Designing an antibody against arsenate reductase

The target is arsenate reductase from Rhodobacterales: MLIYGLKNCDTCRKAMRSLPDAKLIDVRADGVPVDVMGQAFNTFGDALVNKRSTTWRALTESQRAEDTLELLSEHPALMKRPLIACNDKVFLGWNNEIEADIKALS

The starting antibody Fv, numbered sequentially along each chain, is: VH: EVQLVESGGDLVKPGGSLKLSCAASRFTLDKRAMSWVRQTPDKRLEWVATIRSRWSLIYYPDSVKGRFTISRDNAKNTLYLQMSSLRSEDTAMYYCARSRFSAMAYWGQGTSVTVSS VL: DVVMTQTPLSLPVSLGDQASISCRSSQSLYKGDGILYLHWYLQKPGQSPKVLMYKVSNRASGVSDRFSGSGSGTDFTLKISRVEAEDLGVYFCSQSLEPPYTFGAGTKLELK

Structure prediction before any mutation:
Amino acid sequence: MLIYGLKNCDTCRKAMRSLPDAKLIDVRADGVPVDVMGQAFNTFGDALVNKRSTTWRALTESQRAEDTLELLSEHPALMKRPLIACNDKVFLGWNNEIEADIKALS
Amino acid sequence: EVQLVESGGDLVKPGGSLKLSCAASRFTLDKRAMSWVRQTPDKRLEWVATIRSRWSLIYYPDSVKGRFTISRDNAKNTLYLQMSSLRSEDTAMYYCARSRFSAMAYWGQGTSVTVSS
Amino acid sequence: DVVMTQTPLSLPVSLGDQASISCRSSQSLYKGDGILYLHWYLQKPGQSPKVLMYKVSNRASGVSDRFSGSGSGTDFTLKISRVEAEDLGVYFCSQSLEPPYTFGAGTKLELK
Repeated sequence: MLIYGLKNCDTCRKAMRSLPDAKLIDVRADGVPVDVMGQAFNTFGDALVNKRSTTWRALTESQRAEDTLELLSEHPALMKRPLIACNDKVFLGWNNEIEADIKALS
Repeated sequence: EVQLVESGGDLVKPGGSLKLSCAASRFTLDKRAMSWVRQTPDKRLEWVATIRSRWSLIYYPDSVKGRFTISRDNAKNTLYLQMSSLRSEDTAMYYCARSRFSAMAYWGQGTSVTVSS
Repeated sequence: DVVMTQTPLSLPVSLGDQASISCRSSQSLYKGDGILYLHWYLQKPGQSPKVLMYKVSNRASGVSDRFSGSGSGTDFTLKISRVEAEDLGVYFCSQSLEPPYTFGAGTKLELK
């Protein structure tokens, strides 16, 4: 089980505490594998992009118009986090419902 | 101004192969979401292929999957569509397009493919 | 597959008329982020298609404010407040929610 996020992300830390077998992958340092990113995009689409982030606000209008997968490859910190990969499924964010769903898979 | 110029359209027999090119200018297509869309003789538009991101995530409809291959050559700034096992229903005007805002924002002028005995 | 149904297929008008084109999808185009993945294209005679509206209501660069888009769920409308000669051609709606990406059959806007 892999958690894609940032080391300084509070929701990522909450997920890690609840999922002791999970490993955190820092998306700035290590990125997201192309197959995981493809699955996430097929599931969540443009909802993967954190448009409330300072990274988003620093982009030009031309940059913001580009494809979601292009944006996330160039600016990994734009990805909403955590992105959790478990048993060929992906989950975005952390709440009681996501926690219950993930624990039901194991 | 983004420009896309398709070429390589021809008359081919059923079962034949053809490679279409789309030369891009005034932008680098390297990491862009690029698509092929065809317009059949009845004027309907049909999506054919999309390539996304630097790592080339690729999508096809079932109608062409296994017969068509989208690719790009970043050194030549050119998108390709390799078509094989061509059928009469593949007869169309083929456009390349660049996506922005999840829409196909820029289109070329098209190249004509006719599949006939 | 998401089926896109346009009505009417032909829309004869006089210059200065208001025009309205309908597009209906076989399933909701909402992806859970408040965005509807419905787009409009115009193909003028002898030209390739061009994007006109993206994500329902956003005009593409250079598109007149005479064009407006609206809709929700499965029902979408493109309106032209005052038809001009440059507006004549075929209008296509499309969805980008999920592959296979699909288009409506087109609506031909033409002079009476």

All structures and binding outcomes here are computed, and none has been checked by experiment.

The first variant changes heavy arginine 32 to tyrosine and light tyrosine 37 to asparagine, and is predicted to weaken binding. In the parent, heavy Arg32 in CDR-H1 forms a salt bridge with target Glu66, and light Tyr37 in CDR-L1 lies against target Asp46. The variant cannot be placed reliably on the target, so neither substitution can be singled out. The starting design remains the parent.

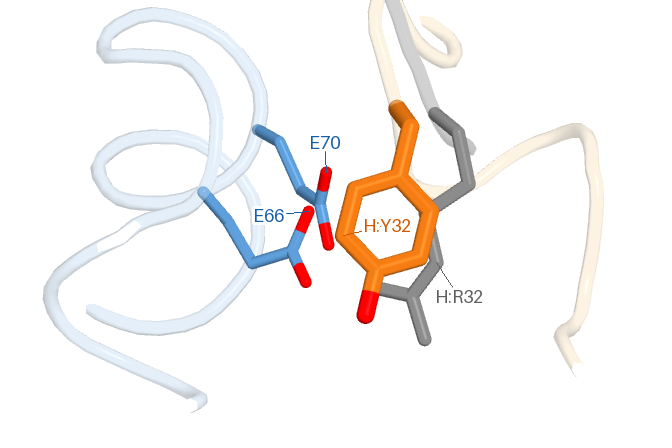
Heavy arginine 32 to tyrosine, laid onto the parent's pose near target Glu66 and Glu70, with the old side chain gray, the new one orange and target residues blue. In every panel, a dashed line is a polar contact in that particular model; a bond that most other predictions lack is treated as absent in the text.

Changing heavy phenylalanine 101 to asparagine, in CDR-H3, gives a better predicted binder. Both residues touch target Ala65 and share a backbone hydrogen bond with it. The asparagine's backbone also bonds to target Asp67, as does heavy Ser99. A smaller, polar residue may let the loop settle against this acidic patch. This variant becomes the parent.

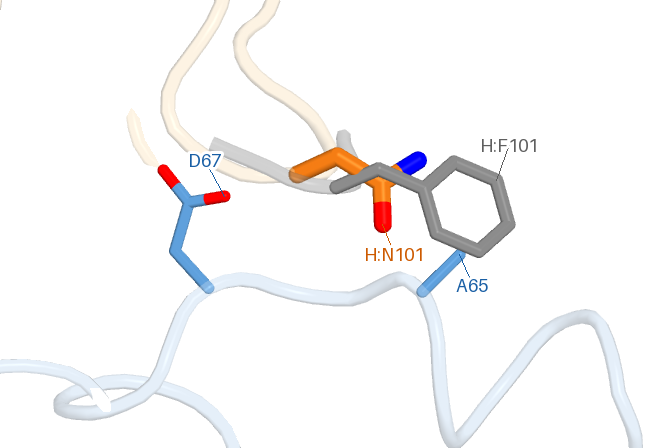
Heavy phenylalanine 101 to asparagine, with target Ala65 and Asp67.

Heavy leucine 57 to isoleucine, in CDR-H2, leaves predicted binding about the same. Leucine rests on target Val34, and isoleucine reaches target Leu69 as well. Either greasy side chain seems to suit this nonpolar surface, and the parent keeps leucine.

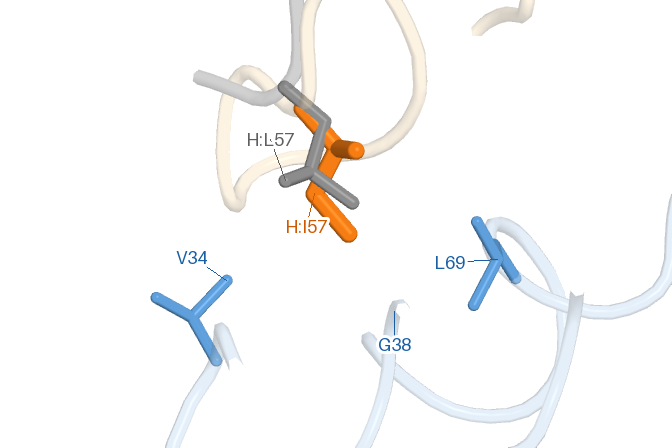
Heavy leucine 57 to isoleucine, with target Val34, Gly38 and Leu69.

Pairing heavy serine 53 to threonine with light lysine 31 to arginine is computed to be neutral. Threonine preserves serine's backbone hydrogen bond to target Glu70. Arginine, like lysine, lies along target Thr43 and Phe44 and bonds to the backbone of Phe41, adding a bond to Asn42. Both substitutions conserve the local chemistry, and neither is kept.

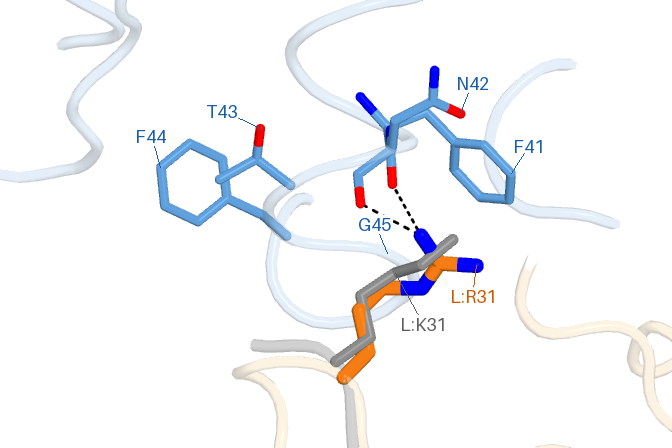
Light lysine 31 to arginine, with target Phe41 through Gly45.

With heavy arginine 32 to serine, predicted binding again hardly moves. The salt bridge to target Glu66 becomes a hydrogen bond, while heavy Arg54 picks up a salt bridge to target Glu74. A positive charge at heavy 32 therefore looks dispensable, and its loss alone is unlikely to explain the first variant. The parent stays.

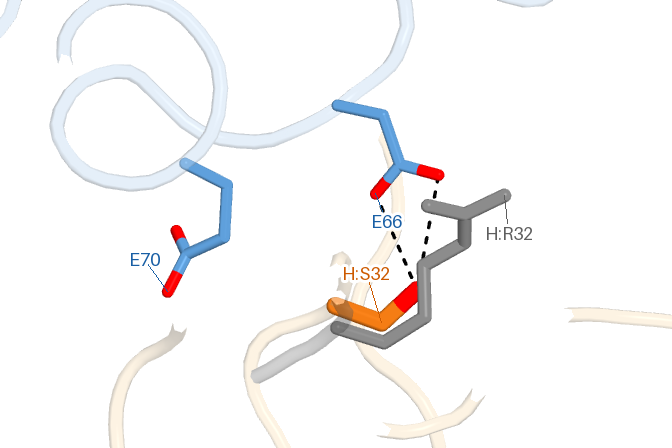
Heavy arginine 32 to serine, with target Glu66 and Glu70.

Light lysine 31 to tyrosine brings neither a predicted gain nor a loss. The ring lies against target Phe44 and Gly45 but gives up lysine's hydrogen bond to the backbone of target Phe41. This position apparently accepts quite different long or bulky side chains. Lysine is retained.

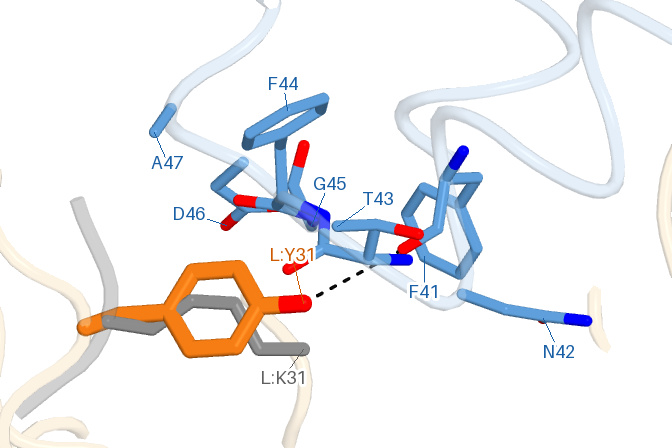
Light lysine 31 to tyrosine beside target Phe41 through Ala47, with the old binder laid onto the new pose.

Two CDR-H2 substitutions, heavy arginine 52 to tyrosine and heavy arginine 54 to glycine, are together predicted to strengthen binding greatly. Arg52 forms salt bridges with target Asp67 and Glu70, whereas tyrosine lies against Leu69 and Glu70. Arg54 only grazes target Ser73, whereas glycine bonds through its backbone to Glu70. Nearby, heavy Trp55 gains contact with target Val32 and a hydrogen bond to the backbone of Leu69. A closer fit of the loop may outweigh the lost salt bridges, although the credit cannot be divided between the substitutions. Both pass into the new parent.

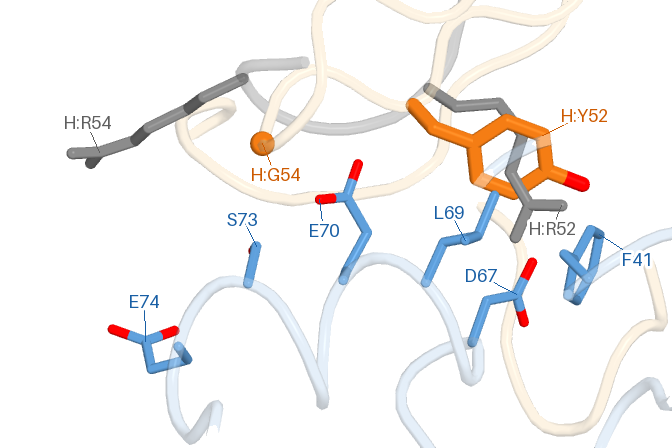
Heavy arginine 52 to tyrosine and arginine 54 to glycine, with target Phe41, Asp67, Leu69, Glu70, Ser73 and Glu74.

The next variant combines heavy tyrosine 52 to histidine, heavy tyrosine 59 to glutamine and light lysine 55 to arginine, with little change in predicted binding. Histidine keeps tyrosine's contact with target Leu69 and bonds to Asp67. Glutamine bonds to target Asn42, which Tyr59 only brushes. In CDR-L2, arginine loses lysine's salt bridge to target Asp46 and sits near the positively charged target Lys51. These effects may cancel, and the parent is unchanged.

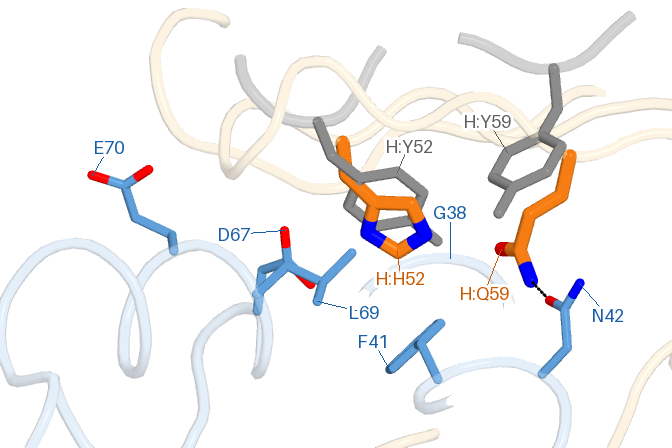
Heavy tyrosine 52 to histidine and tyrosine 59 to glutamine, with target Gly38, Phe41, Asn42, Asp67, Leu69 and Glu70.

Heavy tryptophan 55 to asparagine with light glutamate 98 to tyrosine produces a large predicted loss. In the parent, Trp55 spreads across target Val32, Val34, Met37, Leu69, Leu72 and Ser73, while light Glu98 in CDR-L3 makes no lasting contact. No dependable binding pose emerges for the variant. Losing a large ring from a mostly hydrophobic patch is the likelier cause, though this pair cannot establish it. Both are dropped.

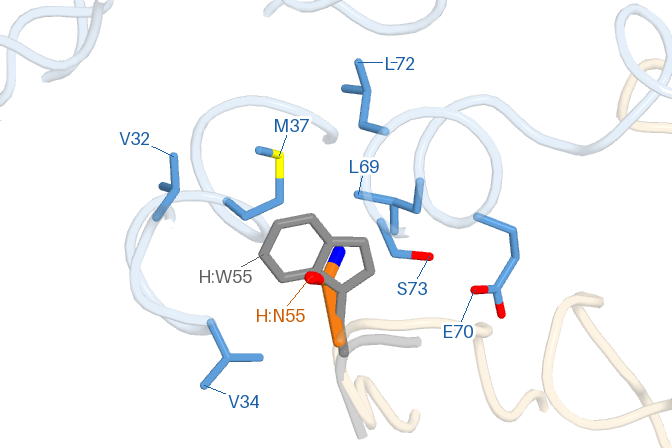
Heavy tryptophan 55 to asparagine, laid onto the parent's pose, with target Val32, Val34, Met37, Leu69, Glu70, Leu72 and Ser73.

Changing heavy alanine 33 to leucine, tyrosine 59 to alanine and serine 102 to proline is computed to be strongly unfavorable. Position 33 trades contact with target Asp67 for a backbone bond to Glu70, and position 59 loses touch with the target. Proline has no backbone NH to donate, and the backbone bond from Ser102 to target Asp67 disappears. Heavy Ser53 and Gly54 also lose their backbone bonds to Glu70. Any of the substitutions could contribute, and none is kept.

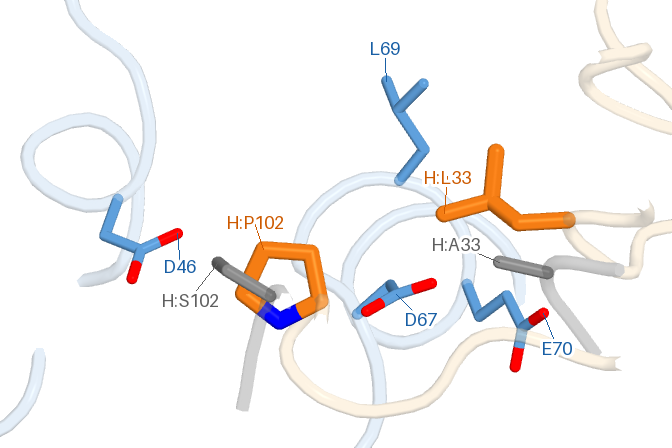
Heavy alanine 33 to leucine and serine 102 to proline, with target Asp46, Asp67, Leu69 and Glu70.

On its own, heavy tyrosine 59 to phenylalanine makes a poorer predicted binder. Tyrosine skims target Gly38 and Asn42, and phenylalanine skims only Asn42. Such faint contacts explain little, but the missing hydroxyl suggests that a polar tip is useful here, which would also fit the tolerated glutamine. Tyrosine stays.

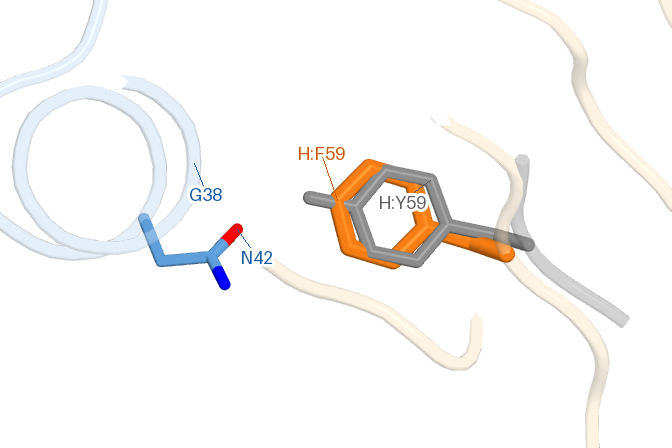
Heavy tyrosine 59 to phenylalanine, with target Gly38 and Asn42.

Heavy tryptophan 55 to leucine is predicted to weaken binding sharply. Leucine still reaches target Met37 and Leu69, but loses Val32, Val34, Leu72, Ser73 and the hydrogen bond to the Leu69 backbone. This variant isolates the position, and it suggests that hydrophobicity is not enough: the site seems to need the breadth of the indole ring, and perhaps its NH. The parent keeps tryptophan.

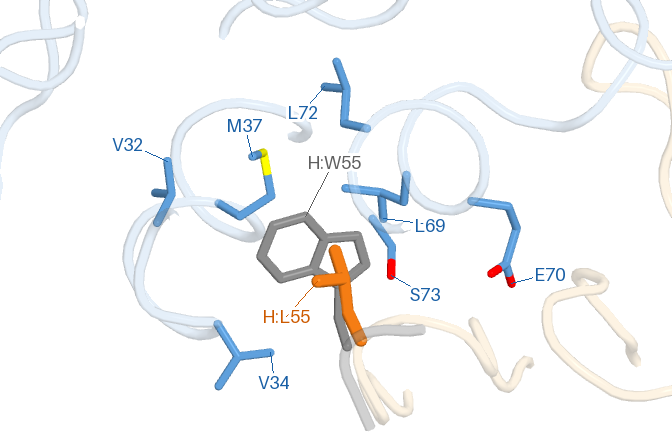
Heavy tryptophan 55 to leucine, with target Val32, Val34, Met37, Leu69, Glu70, Leu72 and Ser73.

Heavy isoleucine 51 to asparagine together with heavy glycine 54 to lysine gives a much poorer predicted binder. Position 51 loses its marginal contact with target Glu70. Lysine leans on target Ser73, and the backbone bonds from heavy 53 and 54 to Glu70 vanish. A long side chain at 54 may hinder close approach, or a polar residue at 51 may unsettle the base of CDR-H2. Neither is carried forward.

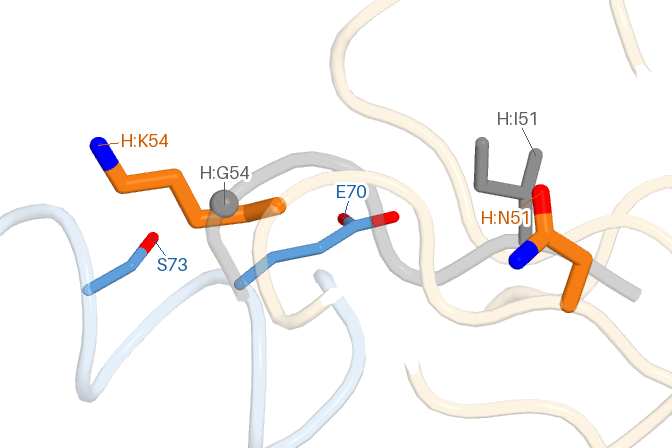
Heavy glycine 54 to lysine and isoleucine 51 to asparagine, with target Glu70 and Ser73.

Combining heavy tyrosine 52 to phenylalanine, heavy leucine 57 to histidine and light glycine 32 to serine leads to a large predicted loss. In the parent, Tyr52 meets target Leu69 and Glu70, Leu57 meets target Val34, and light Gly32 has no stable contact. Histidine may suit the greasy Val34 surface poorly, but the variant's placement is too uncertain for contacts to reveal the cause. The parent stands.

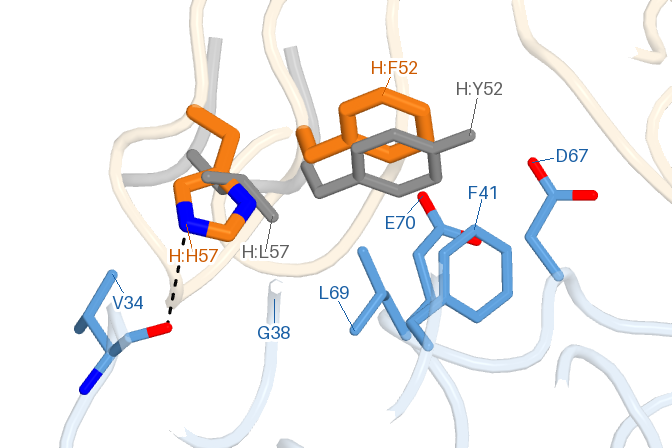
Heavy tyrosine 52 to phenylalanine and leucine 57 to histidine, with target Val34, Gly38, Phe41, Asp67, Leu69 and Glu70.

Heavy serine 53 to leucine, light aspartate 33 to glutamate and light isoleucine 35 to proline together leave predicted binding about level. Heavy 53 and 54 lose their backbone bonds to target Glu70, so those bonds are apparently not essential. The longer glutamate exchanges a bond to the backbone of target Asp46 for a salt bridge with target Lys80, which may compensate. Proline touches Asp46 as isoleucine does. The parent is retained.

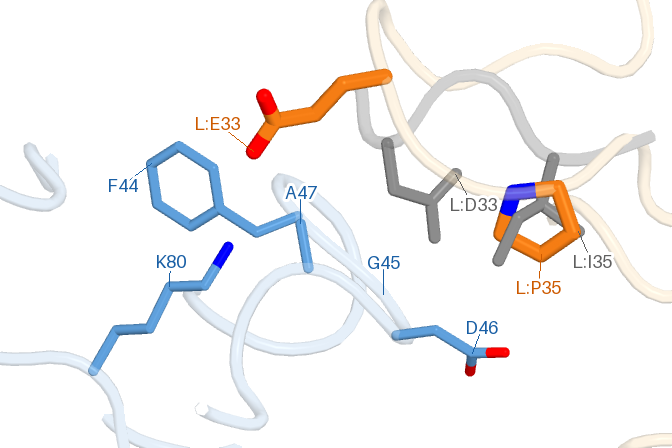
Light aspartate 33 to glutamate and isoleucine 35 to proline, with target Phe44 through Ala47 and Lys80.

A variant with heavy serine 53 to isoleucine, heavy tyrosine 59 to phenylalanine and light isoleucine 35 to methionine is computed to be unfavorable. Heavy 53 loses its bond to target Glu70, light 35 leaves target Asp46, and Phe59 again only brushes target Asn42. Since Phe59 alone gives a predicted loss, the other substitutions need not be harmful. None is adopted.

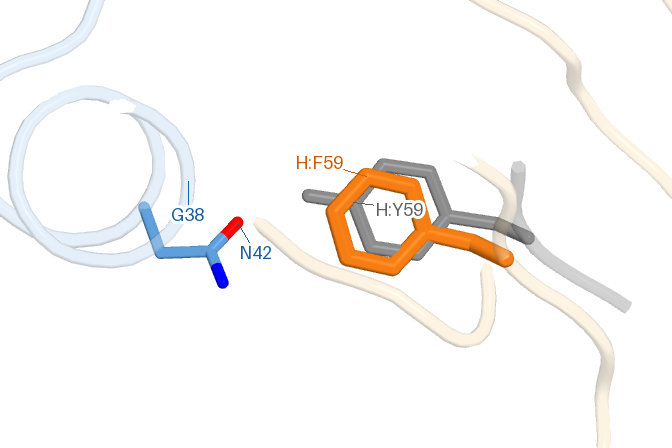
Heavy tyrosine 59 to phenylalanine, with target Gly38 and Asn42.

In CDR-L3, light leucine 97 to threonine, glutamate 98 to tyrosine and proline 99 to leucine jointly yield a predicted gain. None of the old residues holds a steady contact. Now Thr97 grazes target Phe41 and Asn42, Tyr98 rests against Asn42, and Leu99 lies on Phe41 while bonding through its backbone to Asn42. Replacing proline frees a backbone NH, which may permit that bond. The pose also shifts, and heavy Ser53 gains hydrogen bonds to target Glu70 and Glu74. Engaging an idle loop plausibly helps, but no single substitution is isolated. This variant becomes the parent.

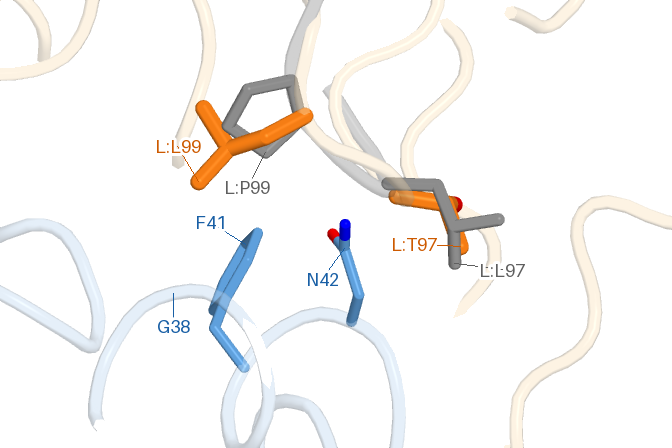
Light proline 99 to leucine and leucine 97 to threonine beside target Gly38, Phe41 and Asn42, with the old binder laid onto the new pose.

Heavy leucine 57 to glycine is predicted to weaken binding. In the shifted pose, leucine covers target Val34, Met37 and Leu69, while glycine only just reaches Val34. Heavy Trp55 also loses its bond to the backbone of target Val27. Given the earlier tolerance of isoleucine, the position seems to need nonpolar bulk. Leucine stays.

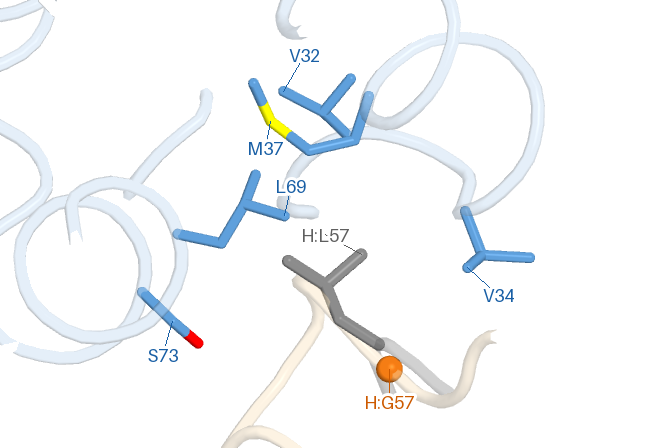
Heavy leucine 57 to glycine, with target Val32, Val34, Met37, Leu69 and Ser73.

The best design overall carries heavy Tyr52, Gly54 and Asn101 with light Thr97, Tyr98 and Leu99. It is a far better predicted binder than the start, and its interface is modelled with confidence.

Its sequence is: VH: EVQLVESGGDLVKPGGSLKLSCAASRFTLDKRAMSWVRQTPDKRLEWVATIYSGWSLIYYPDSVKGRFTISRDNAKNTLYLQMSSLRSEDTAMYYCARSRNSAMAYWGQGTSVTVSS VL: DVVMTQTPLSLPVSLGDQASISCRSSQSLYKGDGILYLHWYLQKPGQSPKVLMYKVSNRASGVSDRFSGSGSGTDFTLKISRVEAEDLGVYFCSQSTYLPYTFGAGTKLELK

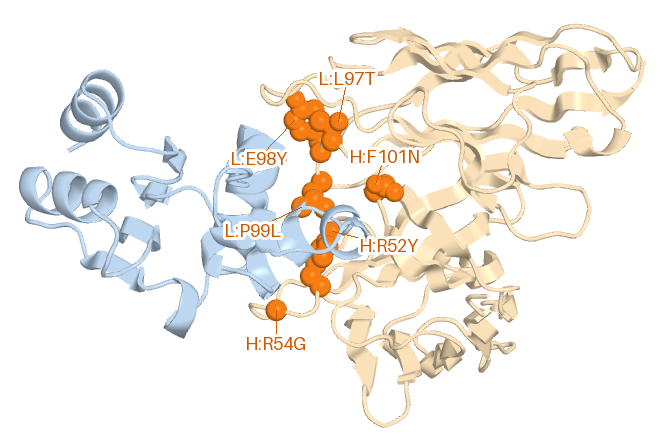
The whole final complex, with the target pale blue, the binder pale orange and side chains that differ from the start as orange spheres.

The predictions favor, above all, broad coverage of the target's hydrophobic patch. That means tryptophan at heavy 55, against target Val27, Val32, Met37, Leu72 and Pro76, and a branched nonpolar residue at heavy 57, over target Val34 and Leu69. Heavy 59 does best with a polar tip, and its tyrosine ends up bonding to the backbone of target Val34 and Gly38.

Along target Glu70, Ser73 and Glu74, the favored combination is tyrosine at heavy 52 with glycine at 54, which suggests that close fit matters more than matching every acid with an arginine. Near target Ala65 and Asp67, asparagine is preferred to phenylalanine at heavy 101, and heavy Ser102 supplies a backbone bond. On the light chain, Thr97, Tyr98 and Leu99 are favored as a set against target Phe41 and Asn42, while position 31 is permissive.

The predictions argue against shrinking heavy 55 or 57 and against removing the hydroxyl of heavy Tyr59. Proline at heavy 102, asparagine at heavy 51, lysine at heavy 54 and histidine at heavy 57 also deserve caution, although each appears only alongside other substitutions.